The target was the BFN domain-containing protein from Loigolactobacillus.

Target sequence: MKQIAGTIMLFDDNGEPNFLVTEKADRYHLLLTTQEAHKTPLASILGMLKWQLGVDVTMLRLSELSNVIIRGNDVSLFVFKWGTLTPQQLADNIEKLRQAGYTFERPKKLRGLLAEIDMSGVPHFD

Starting nanobody, numbered sequentially along its chain: QVQLVESGGGLVQVGGSLRLSCVVSGSISGIAVLGWYRQAPGKRREMVADISSSGSPRYAGSVKGRFTISRDNAKKTSYLQMNNVKPEDTGVYYCRLISPYIYWGQGTQVTVSS

The two are predicted to dock like this:
Amino acid sequence: MKQIAGTIMLFDDNGEPNFLVTEKADRYHLLLTTQEAHKTPLASILGMLKWQLGVDVTMLRLSELSNVIIRGNDVSLFVFKWGTLTPQQLADNIEKLRQAGYTFERPKKLRGLLAEIDMSGVPHFD
Amino acid sequence: QVQLVESGGGLVQVGGSLRLSCVVSGSISGIAVLGWYRQAPGKRREMVADISSSGSPRYAGSVKGRFTISRDNAKKTSYLQMNNVKPEDTGVYYCRLISPYIYWGQGTQVTVSS
């Protein structure tokens, strides 16, 4: 059973990406799901965004895909960004994510989460 | 060019109240979220509260029940009403907005004294 993680980037005016996360018990977490039967990893994470969180996924663009190790588990990590949205479309999507407990945070704030992600097992085929 | 200007900071006694304002100026077509963050000396900047365009607020646990966030969409302004302030509320308060980009203000100092 393949574990799948995801996030969405928004950039600040200095070009720094901020990442979609949720906070539980003073820890930050990415979107997390498992690969559904007969679906790709991409279809599974988009399905979570669409059906569980109510996000309009039609304008999401995949920015990066990495296989990483989190707490000893192989995880496919999907990093999205939005394409062109109207201000109202963006606001509607952000509201749905906020209602589900998500926020956008700087990498500096996410140091604990990033330390749990082992990129060494992925980018260059161990 | 988008600018966020915070005002209303200053010295306040423990148990007192203070109201911060953040005015968004410049060419911006929509504001999805307006929020407040703070940074105490020697600590990281942390979220205090934010409010969506529909008026739905969120609060950090440390301020829930004491602070109230509101926004005036016509004036492109957010307000943070700080009641029953504590020494741990001391810090620089920064306004943040989410539109298609994330913007920050320059900050306003709040000092809680006994």

All structures and binding effects described here came from computation, not measurement.

## Round 1: Ile102→Thr

The binder mutation Ile102→Thr had a strongly unfavorable predicted effect on binding. In CDR3, Ile102 had packed against target Leu10, Asp12 and Asn18, with backbone-to-backbone hydrogen bonds to Phe11 and Asp13. The variant could not be placed reliably, perhaps because the smaller, more polar threonine covered Leu10 poorly.

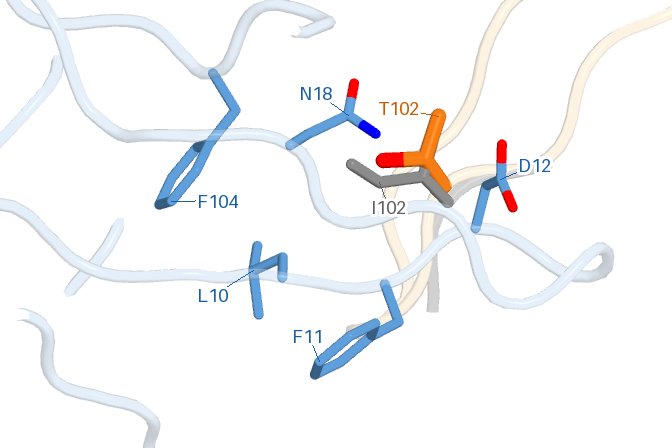
Ile102→Thr overlaid on the earlier pose, with the old side chain gray, the new one orange, and target Leu10, Phe11, Asp12 and Asn18 blue. In every panel, a dashed line is a polar contact in that particular model; some don't hold up in repeat predictions, and the text doesn't count them.

## Round 2: Ser56→Gly + Ile102→Tyr

For complex formation, Ser56→Gly + Ile102→Tyr meant a large predicted loss. The backbone of CDR2 Ser56 had hydrogen-bonded to target Arg98, and no convincing complex remained. Glycine may have loosened that loop, or tyrosine may have crowded target Leu10; their effects could not be separated.

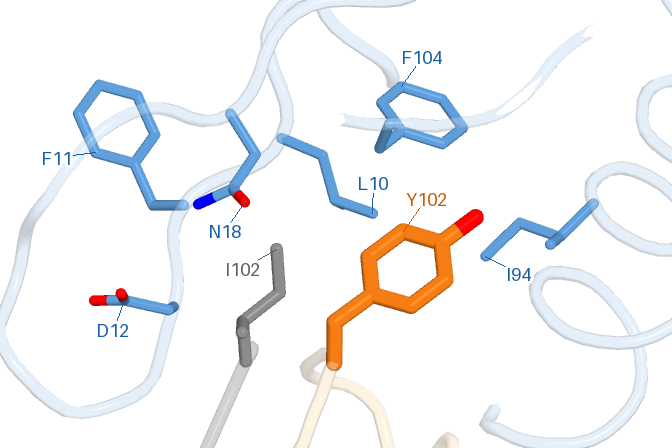
Ile102→Tyr beside target Leu10, Phe11, Asp12 and Asn18.

## Round 3: Ser52→Tyr

The Ser52→Tyr variant was dropped, being predicted to bind far worse. Ser52 in CDR2 had hydrogen-bonded to target Glu95 and Arg98. The variant had no dependable pose, suggesting that an aromatic ring did not fit so close to the target helix.

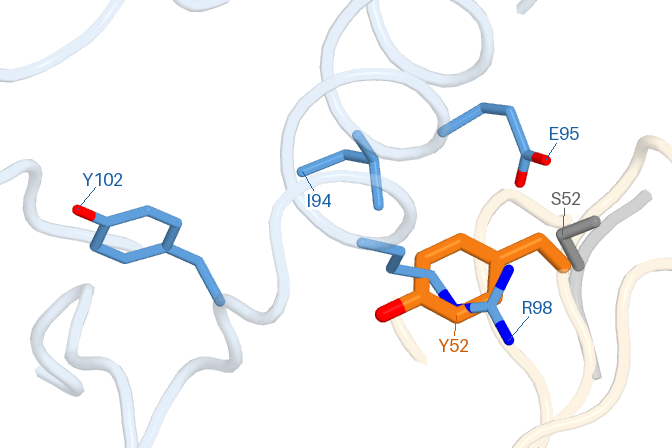
Ser52→Tyr overlaid on the earlier pose, near target Glu95 and Arg98.

## Round 4: Arg58→Glu

Arg58→Glu made the modelled binder much less sticky toward the target. CDR2 Arg58 lay near target Arg98, so reversing its charge might have seemed helpful. However, it also packed against Arg98 and hydrogen-bonded to the backbone of target Tyr102. The variant's placement became uncertain, and those contacts probably mattered more than the repulsion.

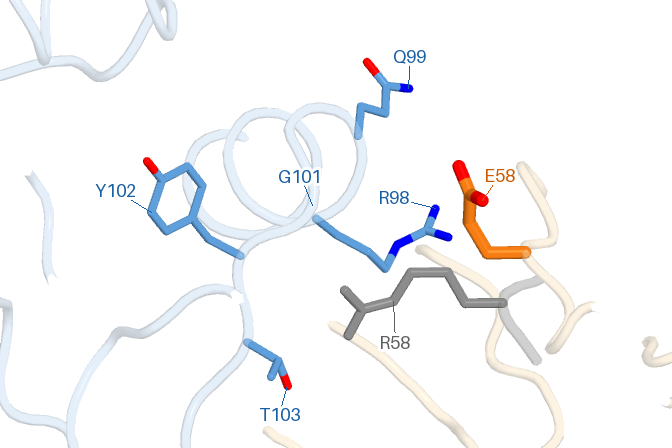
Arg58→Glu with target Arg98, Gln99 and Tyr102.

## Round 5: Ser29→Asp + Pro57→Leu

According to the prediction, Ser29→Asp + Pro57→Leu bound worse than the best design so far. Before and after, CDR1 position 29 rested on target Pro87 and CDR2 position 57 only grazed target Arg98. These contacts did not explain the decline.

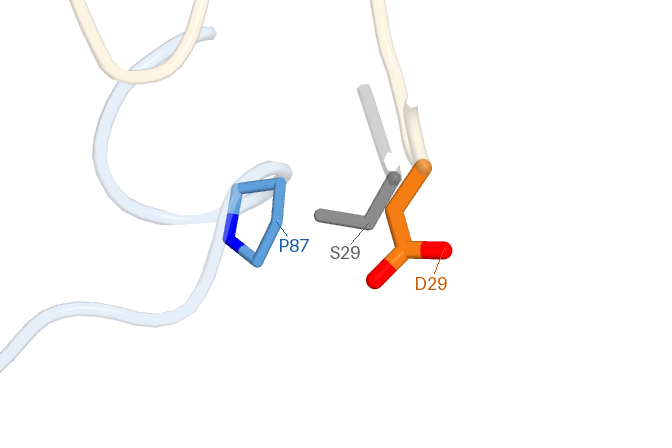
Ser29→Asp next to target Pro87.

## Round 6: Ile102→Arg

The Ile102→Arg variant was expected to lose a great deal of affinity. Isoleucine's packing and backbone pairing gave way to an unresolved interface. Like threonine and tyrosine, arginine brought a polar group and a different shape, suggesting that the site around target Leu10 preferred a compact hydrocarbon.

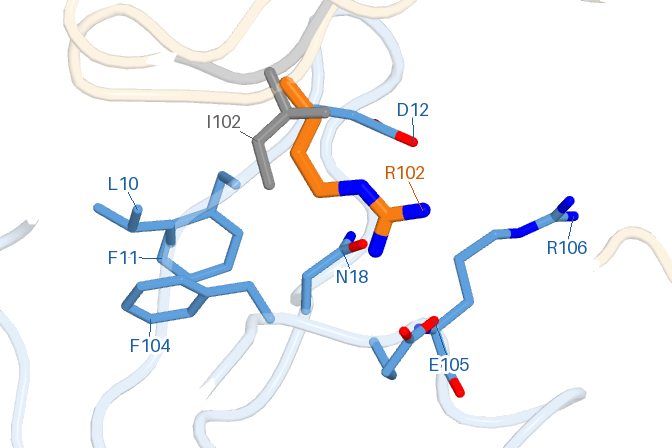
Ile102→Arg overlaid on the earlier pose, among target Leu10, Asp12, Asn18 and Phe104.

## Round 7: Asp50→Tyr

The computed effect of Asp50→Tyr was unfavorable for binding. Asp50 in CDR2 had formed a salt bridge with target Arg98. A bulky, neutral tyrosine could not supply that charge pairing, which may be why no clear binding mode emerged.

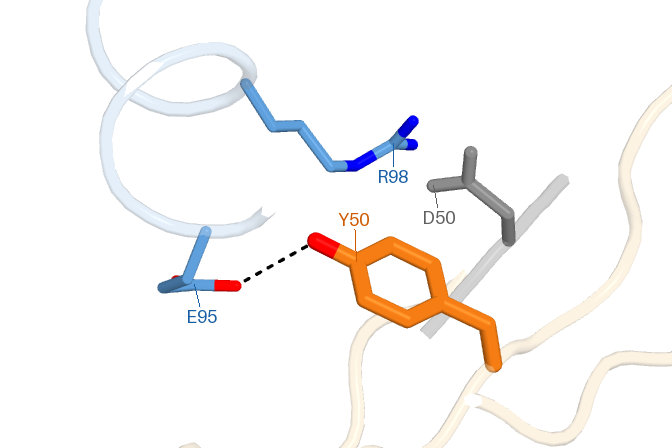
Asp50→Tyr beside target Glu95 and Arg98.

## Round 8: Asp50→Glu + Ser56→Arg

Asp50→Glu + Ser56→Arg brought a predicted loss in complex formation, leaving the starting design still the best so far. Both original residues had engaged target Arg98, and the variant lacked a trustworthy pose. Glutamate kept the charge but may have reached too far, while the added arginine may have repelled Arg98.

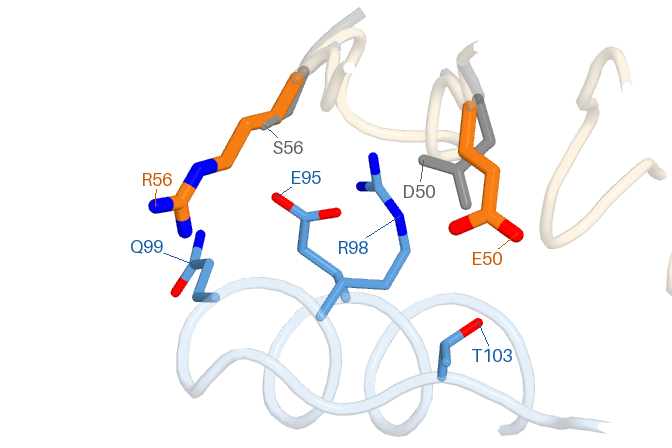
Asp50→Glu + Ser56→Arg overlaid on the earlier pose, near target Glu95, Arg98 and Gln99.

## Round 9: Ile98→Gln

The Ile98→Gln variant was predicted to bind better and was carried forward. In CDR3, Ile98 had brushed target Leu10 and Phe104; glutamine also reached Ile94 and Thr103, though lightly.

Elsewhere, binder Ala32 gained packing on target Glu95, framework Tyr37 a hydrogen bond to target Glu105, and binder Asp50 a backbone hydrogen bond to target Arg98. Hydrogen bonds from binder Ser52 to target Glu95 and binder Arg58 to target Tyr102 disappeared. The flexible, polar glutamine may have let the interface settle differently.

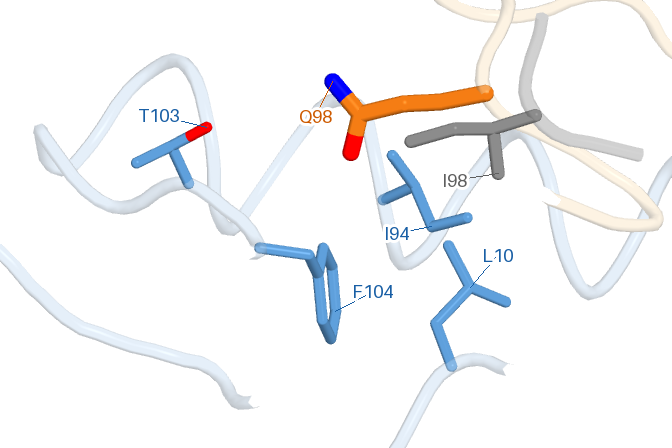
Ile98→Gln among target Leu10, Ile94, Thr103 and Phe104.

## Round 10: Ser29→Phe

Ser29→Phe left the binder far less sticky in the prediction. By now Ser29 only skimmed target Pro87. Aromatic rings often stack well on proline, but this variant found no reliable placement, possibly for lack of room.

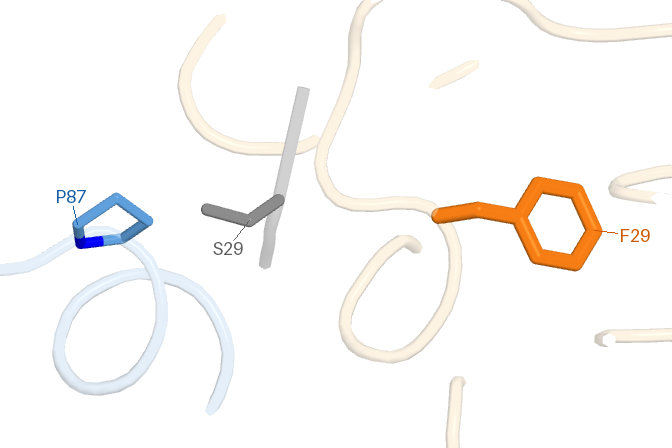
Ser29→Phe overlaid on the earlier pose, beside target Pro87.

## Round 11: Ser99→Tyr

By the prediction, Ser99→Tyr bound far worse than the best design so far. CDR3 Ser99 had sat against target Ala91, and with tyrosine the complex was poorly defined. The loop, as it then stood, may have been unable to accommodate the ring.

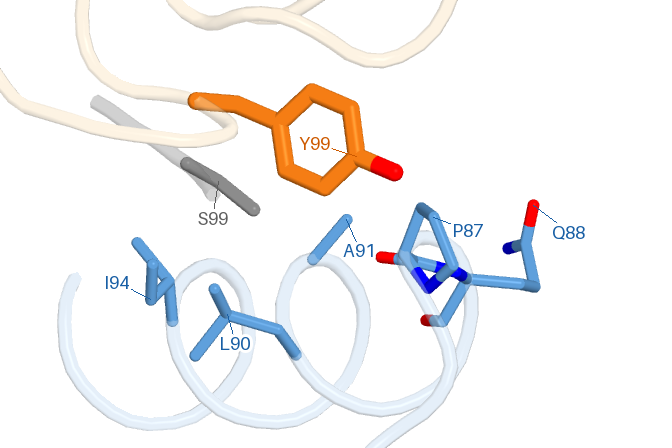
Ser99→Tyr with target Pro87, Leu90 and Ala91.

## Round 12: Ile31→Tyr + Val33→Leu

The CDR1 variant Ile31→Tyr + Val33→Leu was expected to lose much of its affinity. Ile31 had made no consistent contact, whereas Val33 had packed against target Arg98. No credible pose resulted. Leucine might have crowded Arg98, or tyrosine might have disturbed the loop.

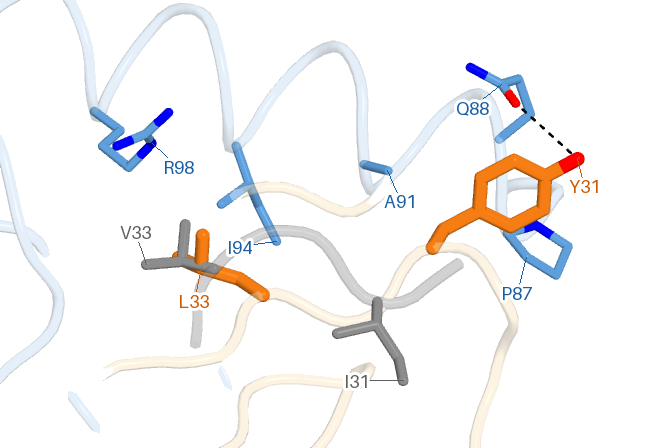
Ile31→Tyr + Val33→Leu near target Pro87, Ala91, Ile94 and Arg98.

## Round 13: Pro100→Leu

Pro100→Leu was strongly unfavorable for modelled binding. CDR3 Pro100 had lightly touched target Leu10 and Leu90, and leucine packed against Leu90. Binder Ser56 gained a hydrogen bond to target Gln99, and binder Gln98 packed against target Ile94. However, binder Ala32 and Ser53 lost their contacts with target Glu95, as did binder Tyr37 with target Glu105. Better local packing apparently cost the wider fit.

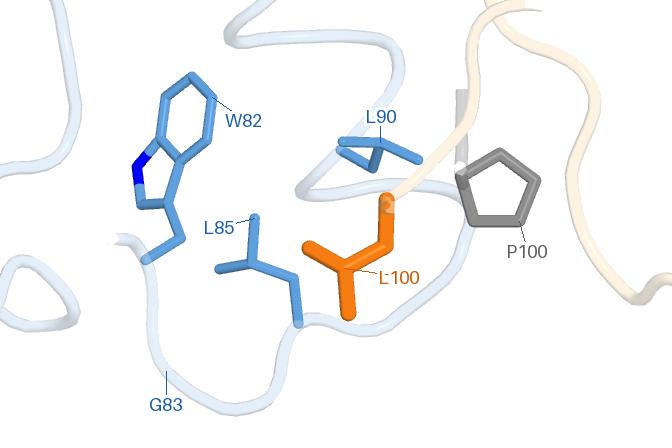
Pro100→Leu beside target Trp82, Leu85 and Leu90.

## Round 14: Asp50→Asn

The consequence of Asp50→Asn for complex formation was a large computed loss. Asp50 had held target Arg98 through a salt bridge and a backbone hydrogen bond, and the variant's position was uncertain. Because asparagine is similar in size but neutral, this pointed to a need for the negative charge.

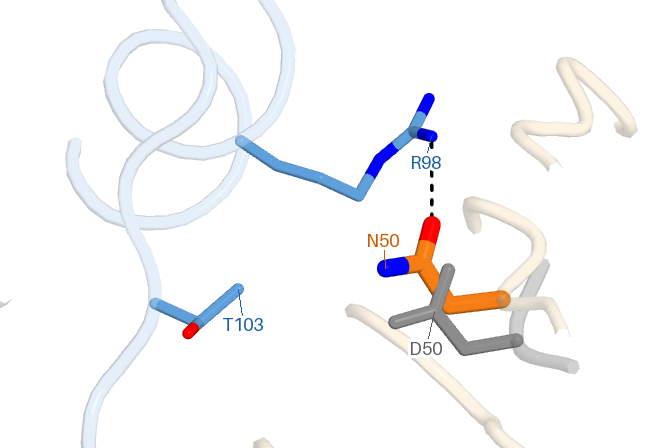
Asp50→Asn with target Arg98 and Thr103.

## Round 15: Ser52→Gly

The Ser52→Gly variant was predicted to bind better and was kept, together with Gln98. Ser52 had come to make only glancing contact with target Glu95 and Arg98, as glycine also did. Binder Ser54 now packed against and hydrogen-bonded to Glu95, replacing contacts from binder Ala32 and Ser53. Binder Asp50 traded its backbone hydrogen bond to Arg98 for packing. Removing the side chain plausibly let CDR2 fit the helix more closely.

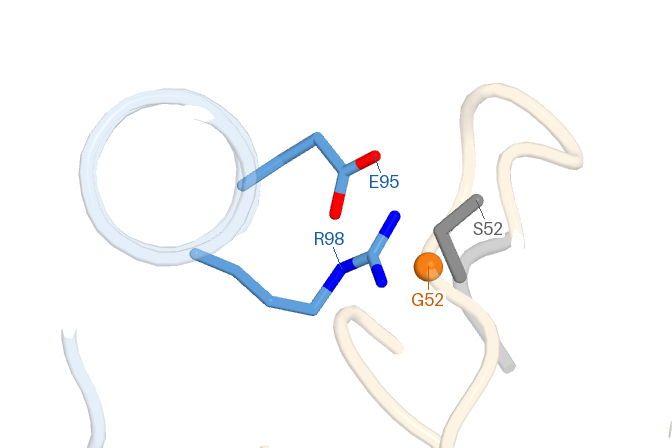
Ser52→Gly beside target Glu95 and Arg98.

## Round 16: Tyr101→Arg

Tyr101→Arg left the modelled binder about as sticky as before and was not adopted. CDR3 Tyr101 had packed against target Phe11 and Asp12. Arginine gave up Phe11 but stayed on Asp12 and hydrogen-bonded to its backbone, while binder Ser29 and Pro100 gained packing on target Pro87 and Leu90, respectively. The exchanges seemed to cancel.

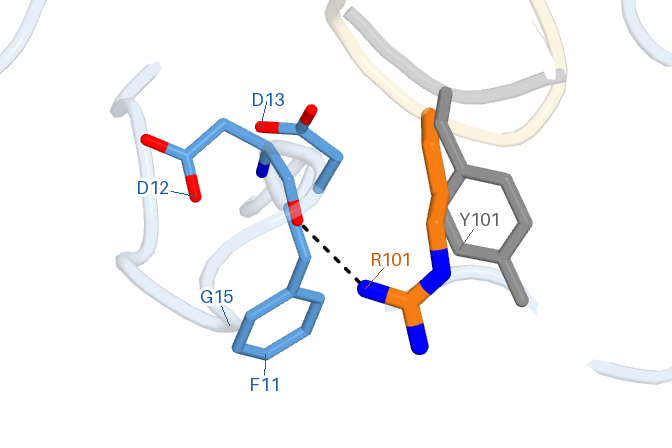
Tyr101→Arg with target Phe11, Asp12 and Asp13.

## Round 17: Gly52→Asp

The prediction had Gly52→Asp binding far worse than the best design so far. Glycine had lain just within reach of target Glu95 and Arg98, and aspartate yielded no convincing arrangement. Alongside the tyrosine and serine results, this suggested limited space, perhaps compounded by repulsion from Glu95.

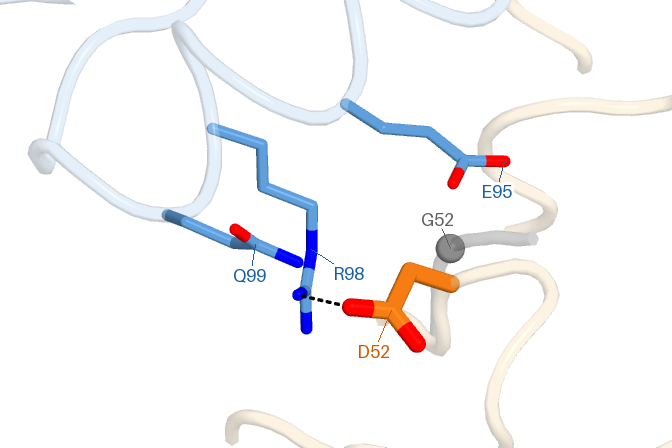
Gly52→Asp near target Glu95, Arg98 and Gln99.

## Round 18: Ser99→Tyr + Pro100→Arg

The Ser99→Tyr + Pro100→Arg variant was expected to gain affinity and was retained. Ser99 had by then only grazed target Pro87 and Ala91, and Pro100 target Leu10 and Leu90. Both new side chains packed against Pro87, and binder Tyr101 gained packing on target Asp13.

Ser99→Tyr alone had fared badly, so replacing proline may have freed the loop to position the ring. Yet Gly52 had arrived in between, and Pro100→Arg was never tried alone, so neither mutation could take the credit.

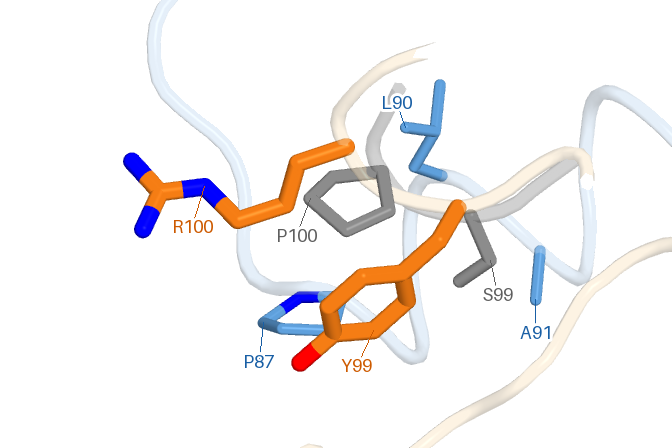
Ser99→Tyr + Pro100→Arg beside target Pro87, Leu90 and Ala91.

## The resulting design

The best design overall carried Ser52→Gly + Ile98→Gln + Ser99→Tyr + Pro100→Arg. It was predicted to bind far better than the start, with a confidently modelled interface.

Final sequence: QVQLVESGGGLVQVGGSLRLSCVVSGSISGIAVLGWYRQAPGKRREMVADIGSSGSPRYAGSVKGRFTISRDNAKKTSYLQMNNVKPEDTGVYYCRLQYRYIYWGQGTQVTVSS

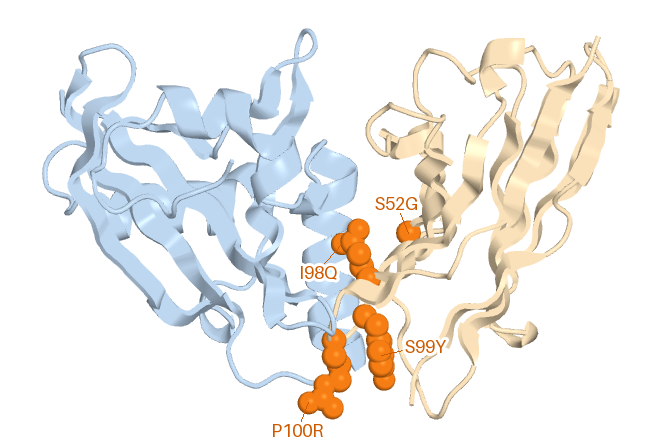
The whole final complex, with the target pale blue, the binder pale orange and the side chains that differ from the start as orange spheres.

The predictions favored a binder that held two main patches. On the helix, target Arg98 was met by a short, negative side chain at binder position 50, packing from Val33 and Arg58, and the backbone of Ser56. Binder position 52 did best as glycine, with polar Ser54 hydrogen-bonding to target Glu95 and Gln99. Along target Leu10 to Asp13, hydrophobic binder Ile102 supplied packing and backbone pairing, flanked by Tyr103 and by Tyr101, where arginine was tolerated.

Around these patches, the models favored glutamine at binder position 98 and the Tyr99 and Arg100 pair against target Pro87, with binder Tyr37 and Arg96 hydrogen-bonding to target Glu105 and Phe104, respectively. They disfavored neutralizing binder Asp50, reversing the charge of Arg58, enlarging position 52, putting polar residues at 102, and adding bulk singly at 29, 99 or 100.